Engineer: The target is the YpoC-like domain-containing protein from Macrococcus: MQAEEWFSMKETELDKLADSKHLHQEEGVQLIAEYRIALLEMMFEINDRRTVNLSELSELEYKPLNVVERVDYFSQNKFHFMRYQQMKTMRQELKKLKAVMEIRKKRKI

The starting nanobody, numbered sequentially along its chain, is: QVQLAETGGGLVQPGGARTLSCAASESLKRIILMGWYRQAPGKPRELVAEIINETDTIYGDSLKGRFTISRDNAANTVNLQMNNLAPEDTALYYCNAFPKPDKPVKLYWGQGTQVTVSS

Backbone model:
């Protein structure tokens, strides 16, 4: 059910907080933290890795550009509006990478 | 649902050390991430340290080297060793966790433990 429905629901909540400038408050901090780890899980799942391991970011076959620097930026607990917007951008990149991965898996049988 | 209990807070002299401990109601093997945040009066809650699975650690700005997060699977705790404490480290320290079978994905928080560094 799943990852896409969850992300859509959380983005609805986070977008409301961003629009009202409340991302820095307790609910916003919690939702951003949830979004960040879900994003990392998605990235590693696309690469058939069961465990998130940040030292492996540069070695992933399906990875966003500048992934190490961007994940480091997201992991700092500040600049909440900007890091949320950039995490949404990365989520869209991961959707494209997942589609590429699924096409390649079907052809490699 | 994960329940978290922090211990180890209290009053500390400047330059002192303290270890915070966070016990989880579920096995740490079922938890993707555990971490520590802190909130000083009038300031937003900020990252102190987190450990993802067993190996990946992230520290807040300028805390690496003074603070060390570690995982104790036998005690089912995540510990925060804090060294060379200063008055600016005074805050309410919160443990948090992401459990592995997480549909939905949810971050759980403890009640917090106060660390006060006397001036």
């Amino acid at each position: 059910m799943q990852a896409e429905e969850w992300f859509s629901m959380k983005e609805t909540e986070l977008d409301k907080l961003a629009d009202s400038k409340h991302l820095h408050q307790e609910e916003g901090v919690q939702l951003i933290a949830e979004y960040r780890i879900a994003l990392l899980e998605m990235m590693f799942e696309i690469n058939d890795r069961r465990t998130v391991n940040l030292s492996e970011l540069s070695e992933l076959e399906y990875k966003p550009l500048n992934v190490v620097e961007r994940v480091d930026y997201f992991s700092q607990n500040k600049f909440h509006f900007m890091r949320y917007q950039q995490m949404k951008t990365m989520r869209q990149e991961l959707k494209k990478l997942k589609a590429v991965m699924e096409i390649r898996k079907k052809r490699k049988i | 649902q994960v329940q978290l209990a922090e211990t180890g807070g209290g009053l500390v002299q400047p330059g002192g050390a303290r270890t915070l401990s966070c016990a989880a109601s579920e096995s740490l093997k079922r938890i993707i991430l555990m971490g520590w945040y802190r909130q000083a009066p009038g300031k937003p809650r900020e990252l102190v340290a987190e450990i993802i699975n067993e190996t990946d650690t992230i520290y807040g700005d300028s805390l690496k080297g003074r603070f060390t997060i570690s995982r104790d699977n036998a005690a089912n705790t995540v510990n925060l060793q804090m060294n060379n404490l200063a008055p600016e480290d005074t805050a309410l320290y919160y443990c948090n966790a992401f459990p592995k079978p997480d549909k939905p994905v949810k971050l759980y928080w403890g009640q917090g433990t106060q660390v006060t560094v006397s001036s």

Analyst: All structures and changes in binding here are computed by a model that assesses predicted interfaces, not measured.

Engineer: Round one edits the nanobody's CDR2 and CDR3 loops with p.Glu50Ile + p.Phe98Leu + p.Asp102Gly. What happens?

Analyst: Predicted affinity decreases against the starting design, which is our reference. Two negative charges and an aromatic ring are removed, but neither design has a reliable placement on the target, so contacts cannot explain the result.

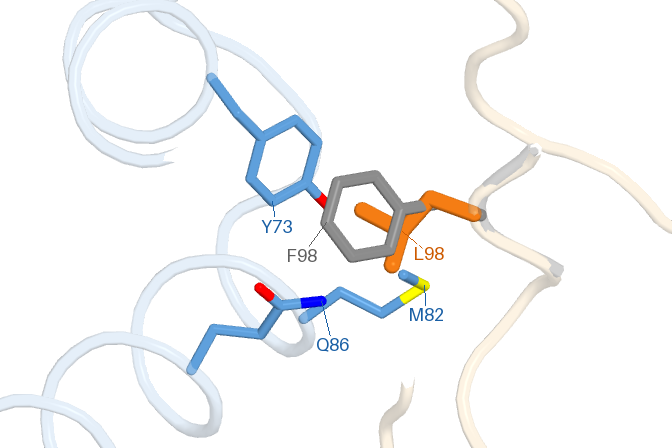
The p.Phe98Leu edit, with the old binder laid onto the new pose, shows the old side chain in gray, the new in orange, and target Tyr73, Met82 and Gln86 in blue. Each close-up shows one of several predicted models, with close polar atoms joined by dashes; the text follows the consensus of the predictions, so the two can differ.

Engineer: What about p.Glu50Arg + p.Ile52Thr, both in CDR2?

Analyst: That pair is inferior by the score. One edit reverses a charge, and the other makes a hydrophobic side chain smaller and more polar. The binding geometry stays uncertain, and their effects cannot be separated.

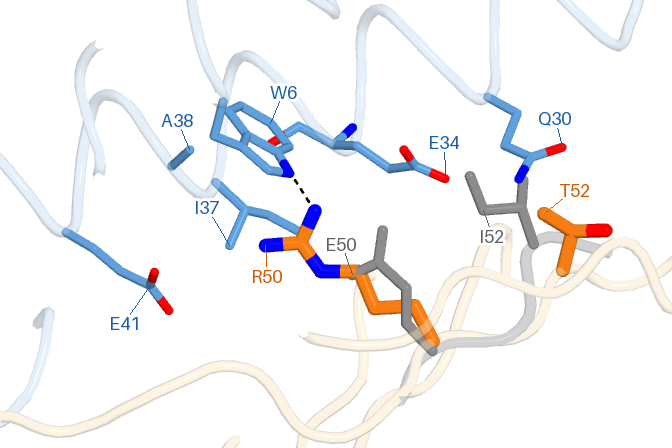
The edits p.Glu50Arg + p.Ile52Thr appear with target Trp6, Glu34, Ile37 and Glu41, the old binder overlaid on the new pose.

Engineer: Round three is a single CDR2 edit, p.Asn53Leu.

Analyst: Predicted affinity decreases. In this background, the polar amide is preferred to a hydrophobic group of similar size, though there is no dependable structure to show why.

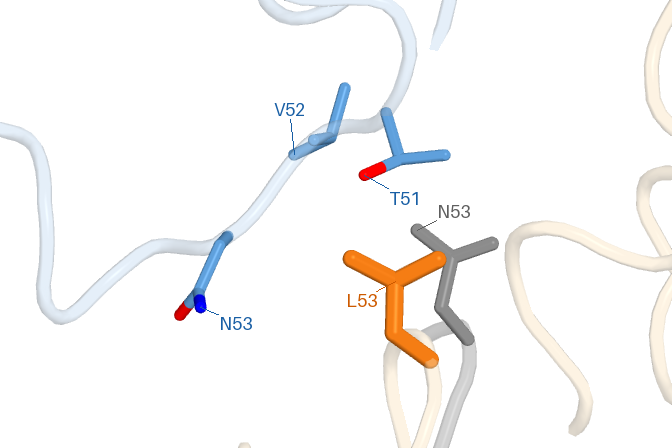
The p.Asn53Leu edit is shown with target Thr51, Val52 and Asn53.

Engineer: How does p.Ile32Pro + p.Ile58Leu + p.Pro104Met do, with one edit in each CDR?

Analyst: It is inferior to the reference by the score. Proline restricts the backbone, so adding one to CDR1 and removing one from CDR3 could reshape both loops, while the CDR2 edit only moves a side-chain branch. Where these loops meet the target remains unclear.

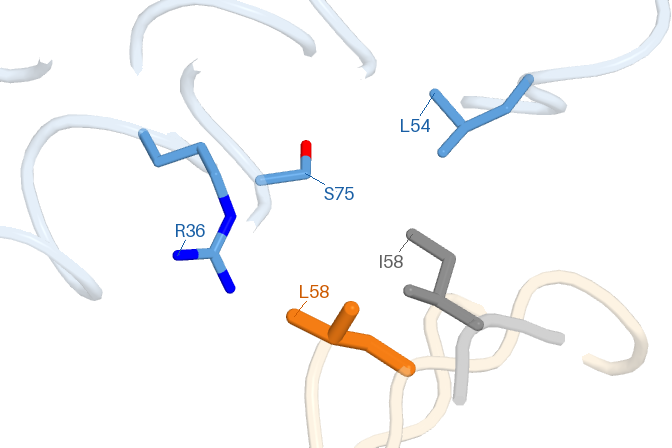
The p.Ile58Leu edit is drawn with target Arg36, Leu54 and Ser75.

Engineer: And the neighbouring CDR2 edits p.Ile52Phe + p.Asn53Asp?

Analyst: Together they decrease predicted affinity. They put an aromatic ring beside a new negative charge, but the model is too unsure of the complex to assign either a partner.

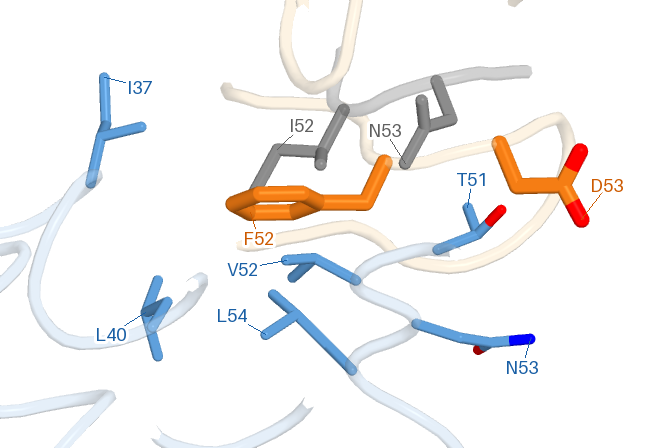
The edits p.Ile52Phe + p.Asn53Asp are shown with target residues including Ile37, Leu40, Val52 and Leu54.

Engineer: Round six brings p.Asp56Thr + p.Leu107His.

Analyst: By the score, this design is inferior. CDR2 loses a charge, and CDR3 trades leucine for a polar ring. No trustworthy interface emerges to explain the drop.

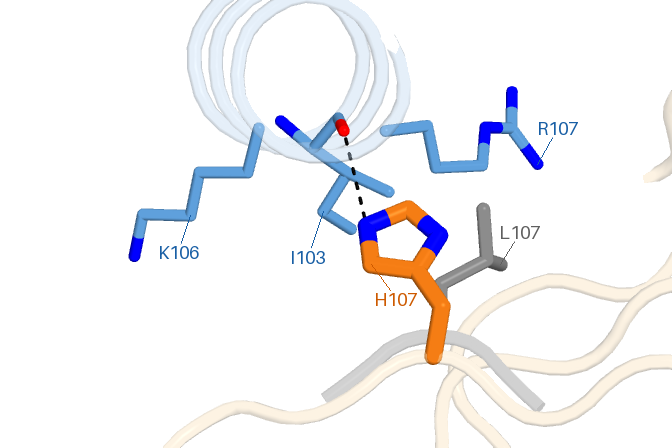
With the old binder laid onto the new pose, p.Leu107His appears alongside target Ile103, Lys106 and Arg107.

Engineer: What comes of p.Glu50Asp + p.Val105Asp?

Analyst: A decrease in predicted affinity. The CDR2 acid gets shorter, and a hydrophobic CDR3 residue becomes charged. Burying a charge is generally costly, but the placement is too doubtful to say that happens here.

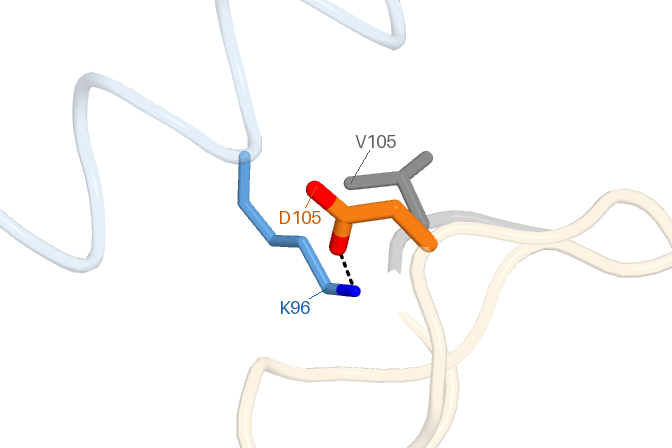
The p.Val105Asp edit is drawn with target Lys96, the old binder superposed on the new pose.

Engineer: Round eight stays within CDR3: p.Lys103Val + p.Leu107Gly.

Analyst: The result is inferior by the score. Valine removes a positive charge, while glycine removes a side chain and may loosen the loop. Neither change can be tied to a credible contact.

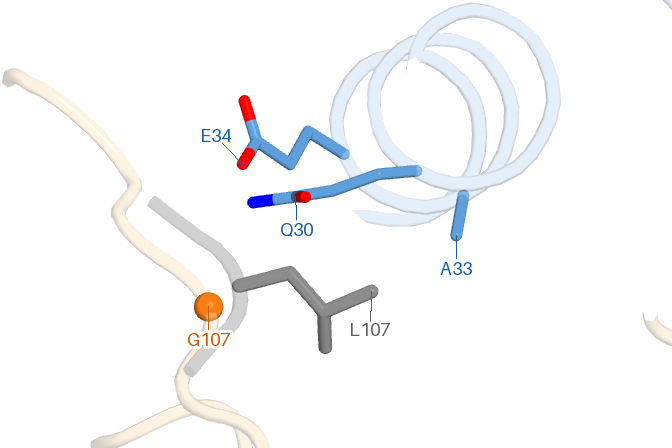
The p.Leu107Gly edit is shown with target Gln30, Ala33 and Glu34.

Engineer: What does p.Asp56Gly + p.Ile58Leu + p.Leu107Gln do?

Analyst: It decreases predicted affinity. CDR2 loses an acid and gains backbone freedom, its isoleucine becomes an isomer, and CDR3 takes on a polar amide. The nanobody's position is still unresolved, as is the cause.

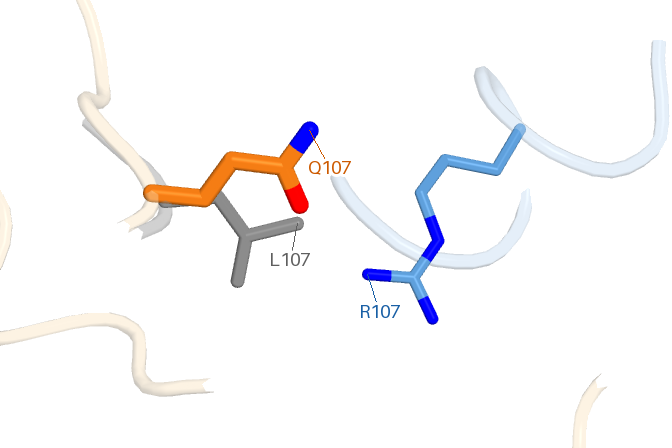
Target Arg107 accompanies p.Leu107Gln, with the old binder overlaid on the new pose.

Engineer: Round ten is p.Pro104Val by itself.

Analyst: Valine is inferior by the score. Replacing this CDR3 proline with a small branched side chain does not help on its own, and the complex remains poorly defined.

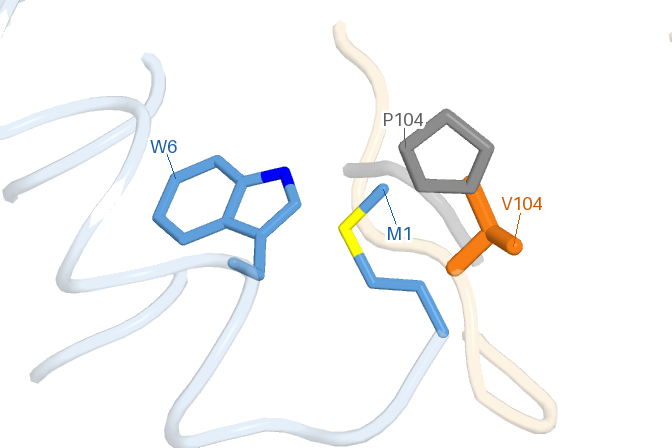
The p.Pro104Val edit is drawn with target Met1 and Trp6.

Engineer: How about p.Ile32Gly + p.Leu107Pro?

Analyst: Predicted affinity decreases, so the starting design is still the reference. CDR1 loses a hydrophobic side chain, and proline takes a backbone hydrogen-bond donor out of CDR3. Without a reliable pose, I cannot say whether either matters.

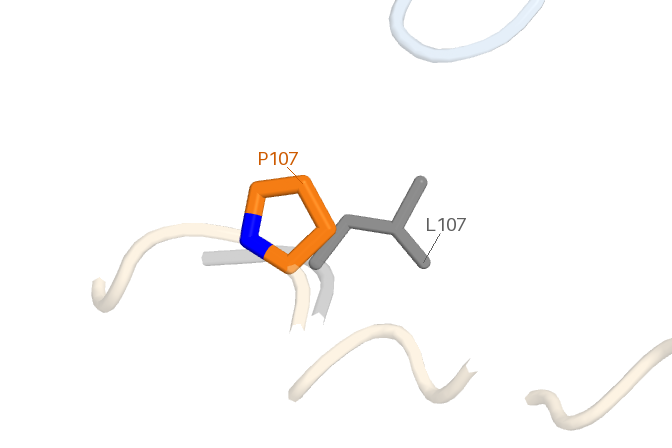
The p.Leu107Pro edit is shown with the old binder laid onto the new pose and no target residue near enough to draw.

Engineer: Round twelve combines p.Asp56Ser + p.Pro104Phe + p.Val105Pro.

Analyst: Predicted affinity increases greatly, and all three edits carry forward into the new reference. Where the old residues have no dependable contacts, there is now a defined interface. In CDR2, Ser56 rests against target Leu54 and hydrogen-bonds to its backbone. In CDR3, Phe104 lies against target Met1, and Pro105 against target Trp6.

Plausibly, the phenyl and proline rings suit that hydrophobic patch, while a small hydroxyl fits close to the target backbone. The edits arrive together, so none can take the credit alone.

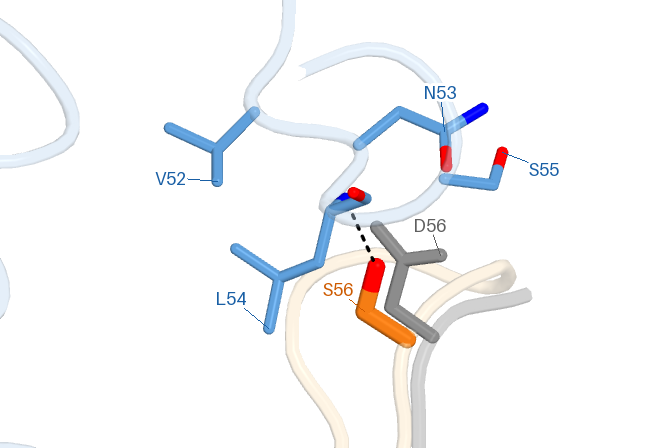
The p.Asp56Ser edit is shown with target Val52, Asn53, Leu54 and Ser55.

Engineer: On that background, what does the CDR3 edit p.Phe98Val do?

Analyst: It is superior by the score and joins the reference. Phenylalanine touches target Glu34 and Ile37, whereas valine keeps only the hydrophobic partner, Ile37. Elsewhere, binder Phe104 gains target Ala3, binder Leu47 meets target Gln76, and binder Tyr37 moves from target Val29 to Asn77. Binder Ile52 loses touch with target Ile37.

The smaller side chain may let the surfaces settle together more comfortably. That need not hold everywhere: leucine at this position is part of round one's inferior design, with other edits and a different background.

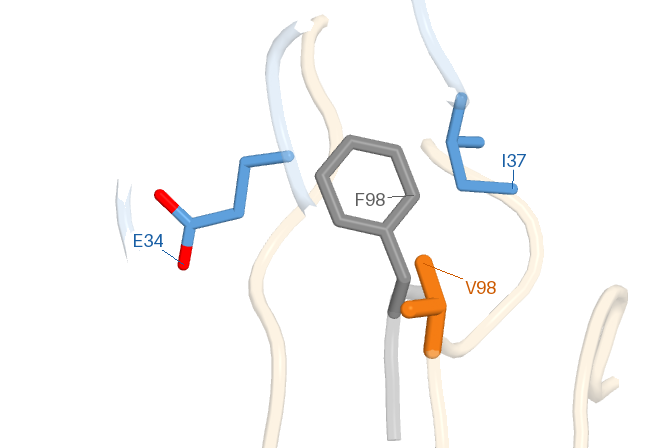
The p.Phe98Val edit is drawn with target Glu34 and Ile37.

Engineer: Round fourteen is p.Glu54Ala + p.Leu107Ala.

Analyst: Predicted affinity decreases. Binder position 54, in CDR2, has no consistent partner in either form. At binder position 107, alanine keeps the backbone hydrogen bonds to target Gln30 and Glu34, but gives up leucine's packing against Gln30. Framework Trp109 also loses its hydrogen bond to that glutamine.

A looser fit around target Gln30 may outweigh the new contacts, which link binder Leu47 and Glu50 to target Ser75, and binder Trp109 to target Val29.

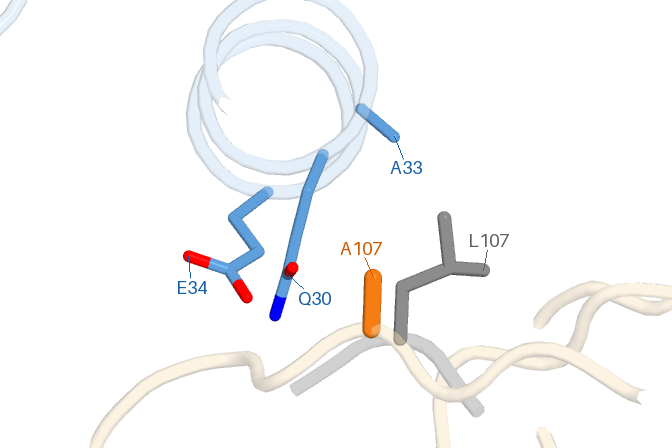
The p.Leu107Ala edit appears with target Gln30, Ala33 and Glu34.

Engineer: What about p.Leu33Lys + p.Tyr59Phe?

Analyst: The pair is inferior by the score. In CDR1, lysine touches target Ile37 as leucine does, but brings a positive charge near target Arg36. In CDR2, phenylalanine retains tyrosine's backbone hydrogen bond to target Gln76, which needs no side-chain hydroxyl. Charge repulsion is the likelier explanation, although the lysine edit is not isolated.

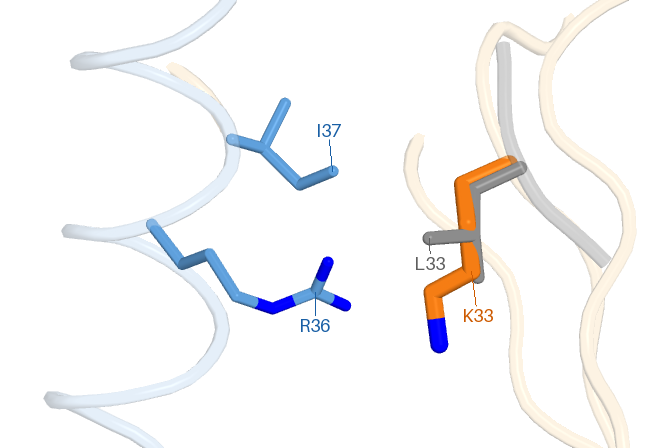
The p.Leu33Lys edit is shown with target Arg36 and Ile37.

Engineer: Round sixteen introduces p.Ile58Trp + p.Leu107Tyr.

Analyst: Predicted affinity decreases sharply. Binder Trp58 keeps isoleucine's contacts with target Leu54 and Ser75 and adds a hydrogen bond to target Asp72. Binder Tyr107 extends its packing to target Ala33 but loses the backbone hydrogen bond to target Gln30.

Meanwhile, target Gln76 loses its contact with binder Leu47 and its backbone hydrogen bonds from binder Tyr59 and Asp61. The larger rings may shift the nanobody, at a cost that a new salt bridge from binder Lys100 to target Glu41 does not repay.

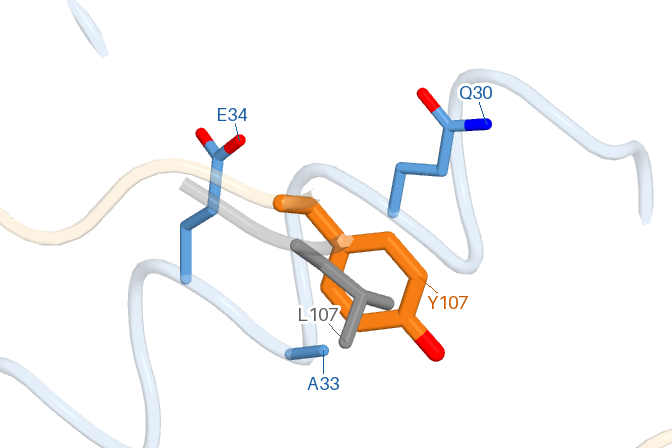
The p.Leu107Tyr edit is drawn with target Gln30, Ala33 and Glu34.

Engineer: How does p.Ile52Tyr + p.Leu107Ser compare with the reference?

Analyst: It is far inferior by the score. Binder Tyr52 keeps isoleucine's partners, target Val52 and Leu54, and also reaches target Ile37 and Leu40. Binder Ser107 trades packing against target Glu34 for an added hydrogen bond to it, and loses the backbone bond to target Gln30.

Binder Lys100 again pairs with target Glu41, while binder Leu47 and Tyr59 again let go of target Gln76. Both large drops therefore involve lost backbone hydrogen bonds, suggesting that extra side-chain contacts cannot make up for a disturbed overall fit.

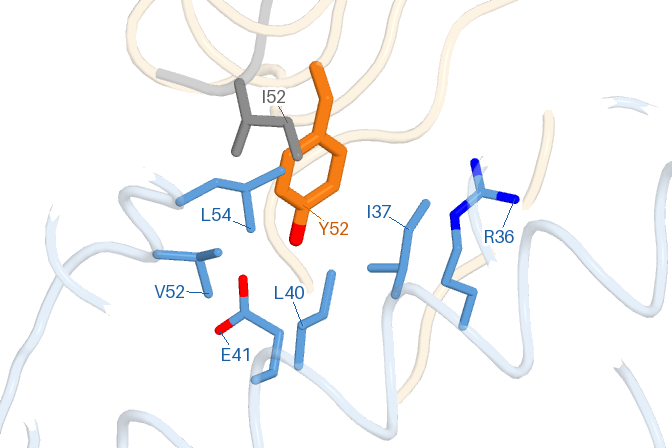
The p.Ile52Tyr edit appears with target residues including Ile37, Leu40, Val52 and Leu54.

Engineer: Round eighteen is p.Ile58Thr + p.Lys106Arg.

Analyst: Predicted affinity increases, and both edits enter the reference. Binder Ile58 lies against target Leu54 and Ser75. Threonine gives up Leu54 but stays against Ser75 and hydrogen-bonds to it. In CDR3, lysine only grazes target Gln30 and Glu34, and arginine just brushes Glu34.

The framework also readjusts. Its Tyr37 returns from target Asn77 to Val29, its Leu47 moves from target Gln76 to Asn77, and its Arg45 exchanges a backbone hydrogen bond to target Asn77 for packing against target Glu26. Matching a small hydroxyl to a serine is a reasonable explanation for the gain, but a contribution from the arginine edit cannot be excluded.

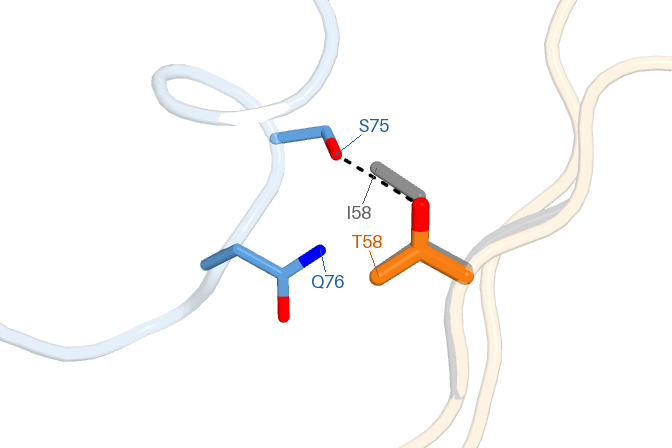
The p.Ile58Thr edit is shown with target Ser75 and Gln76, the old binder laid onto the new pose.

Engineer: Which design is best overall?

Analyst: The one carrying p.Asp56Ser + p.Ile58Thr + p.Phe98Val + p.Pro104Phe + p.Val105Pro + p.Lys106Arg. It is far superior to the start by the score, and its interface is confidently predicted.

Its sequence is: QVQLAETGGGLVQPGGARTLSCAASESLKRIILMGWYRQAPGKPRELVAEIINETSTTYGDSLKGRFTISRDNAANTVNLQMNNLAPEDTALYYCNAVPKPDKFPRLYWGQGTQVTVSS

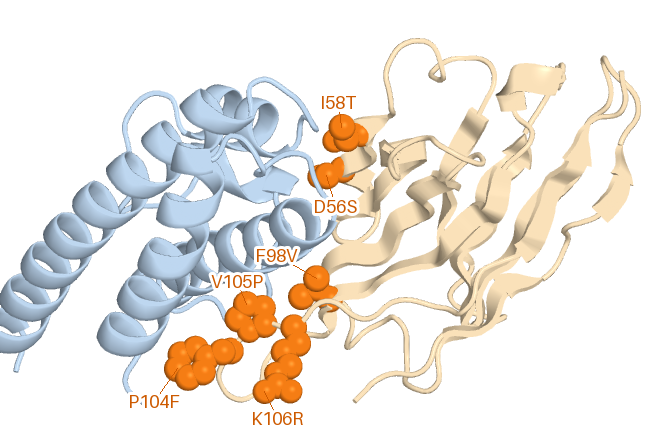
The whole final complex shows the target in pale blue and the binder in pale orange, with side chains that differ from the start as orange spheres.

Engineer: What does this target want from a binder?

Analyst: The predictions favor hydrophobic contact around target Trp6 and Ile37. The rings of binder Phe104 and Pro105 cover target Trp6, with the phenylalanine also reaching target Met1 and Ala3. Binder Ile32, Leu33, Pro105 and a compact Val98 gather around target Ile37. In CDR2, they favor Ile52 and a small Ser56 against target Leu54, with Thr58 offering a hydroxyl to target Ser75.

Binder position 107 appears best left as leucine, which lies along target Gln30, Ala33 and Glu34 while making backbone hydrogen bonds. Framework Tyr37 and Trp109 cover target Val29. Complementary charges complete the modelled interface: binder Arg45, Glu50, Asp61 and Lys100 pair with target Glu26, Arg36, Lys78 and Glu41, respectively.

The predictions disfavor a positive charge at binder position 33, large aromatics at 52 or 58, and replacing Leu107, although each of those warnings rests on combined edits. They also argue against gaining side-chain contacts at the expense of backbone hydrogen bonds to target Gln30 and Gln76.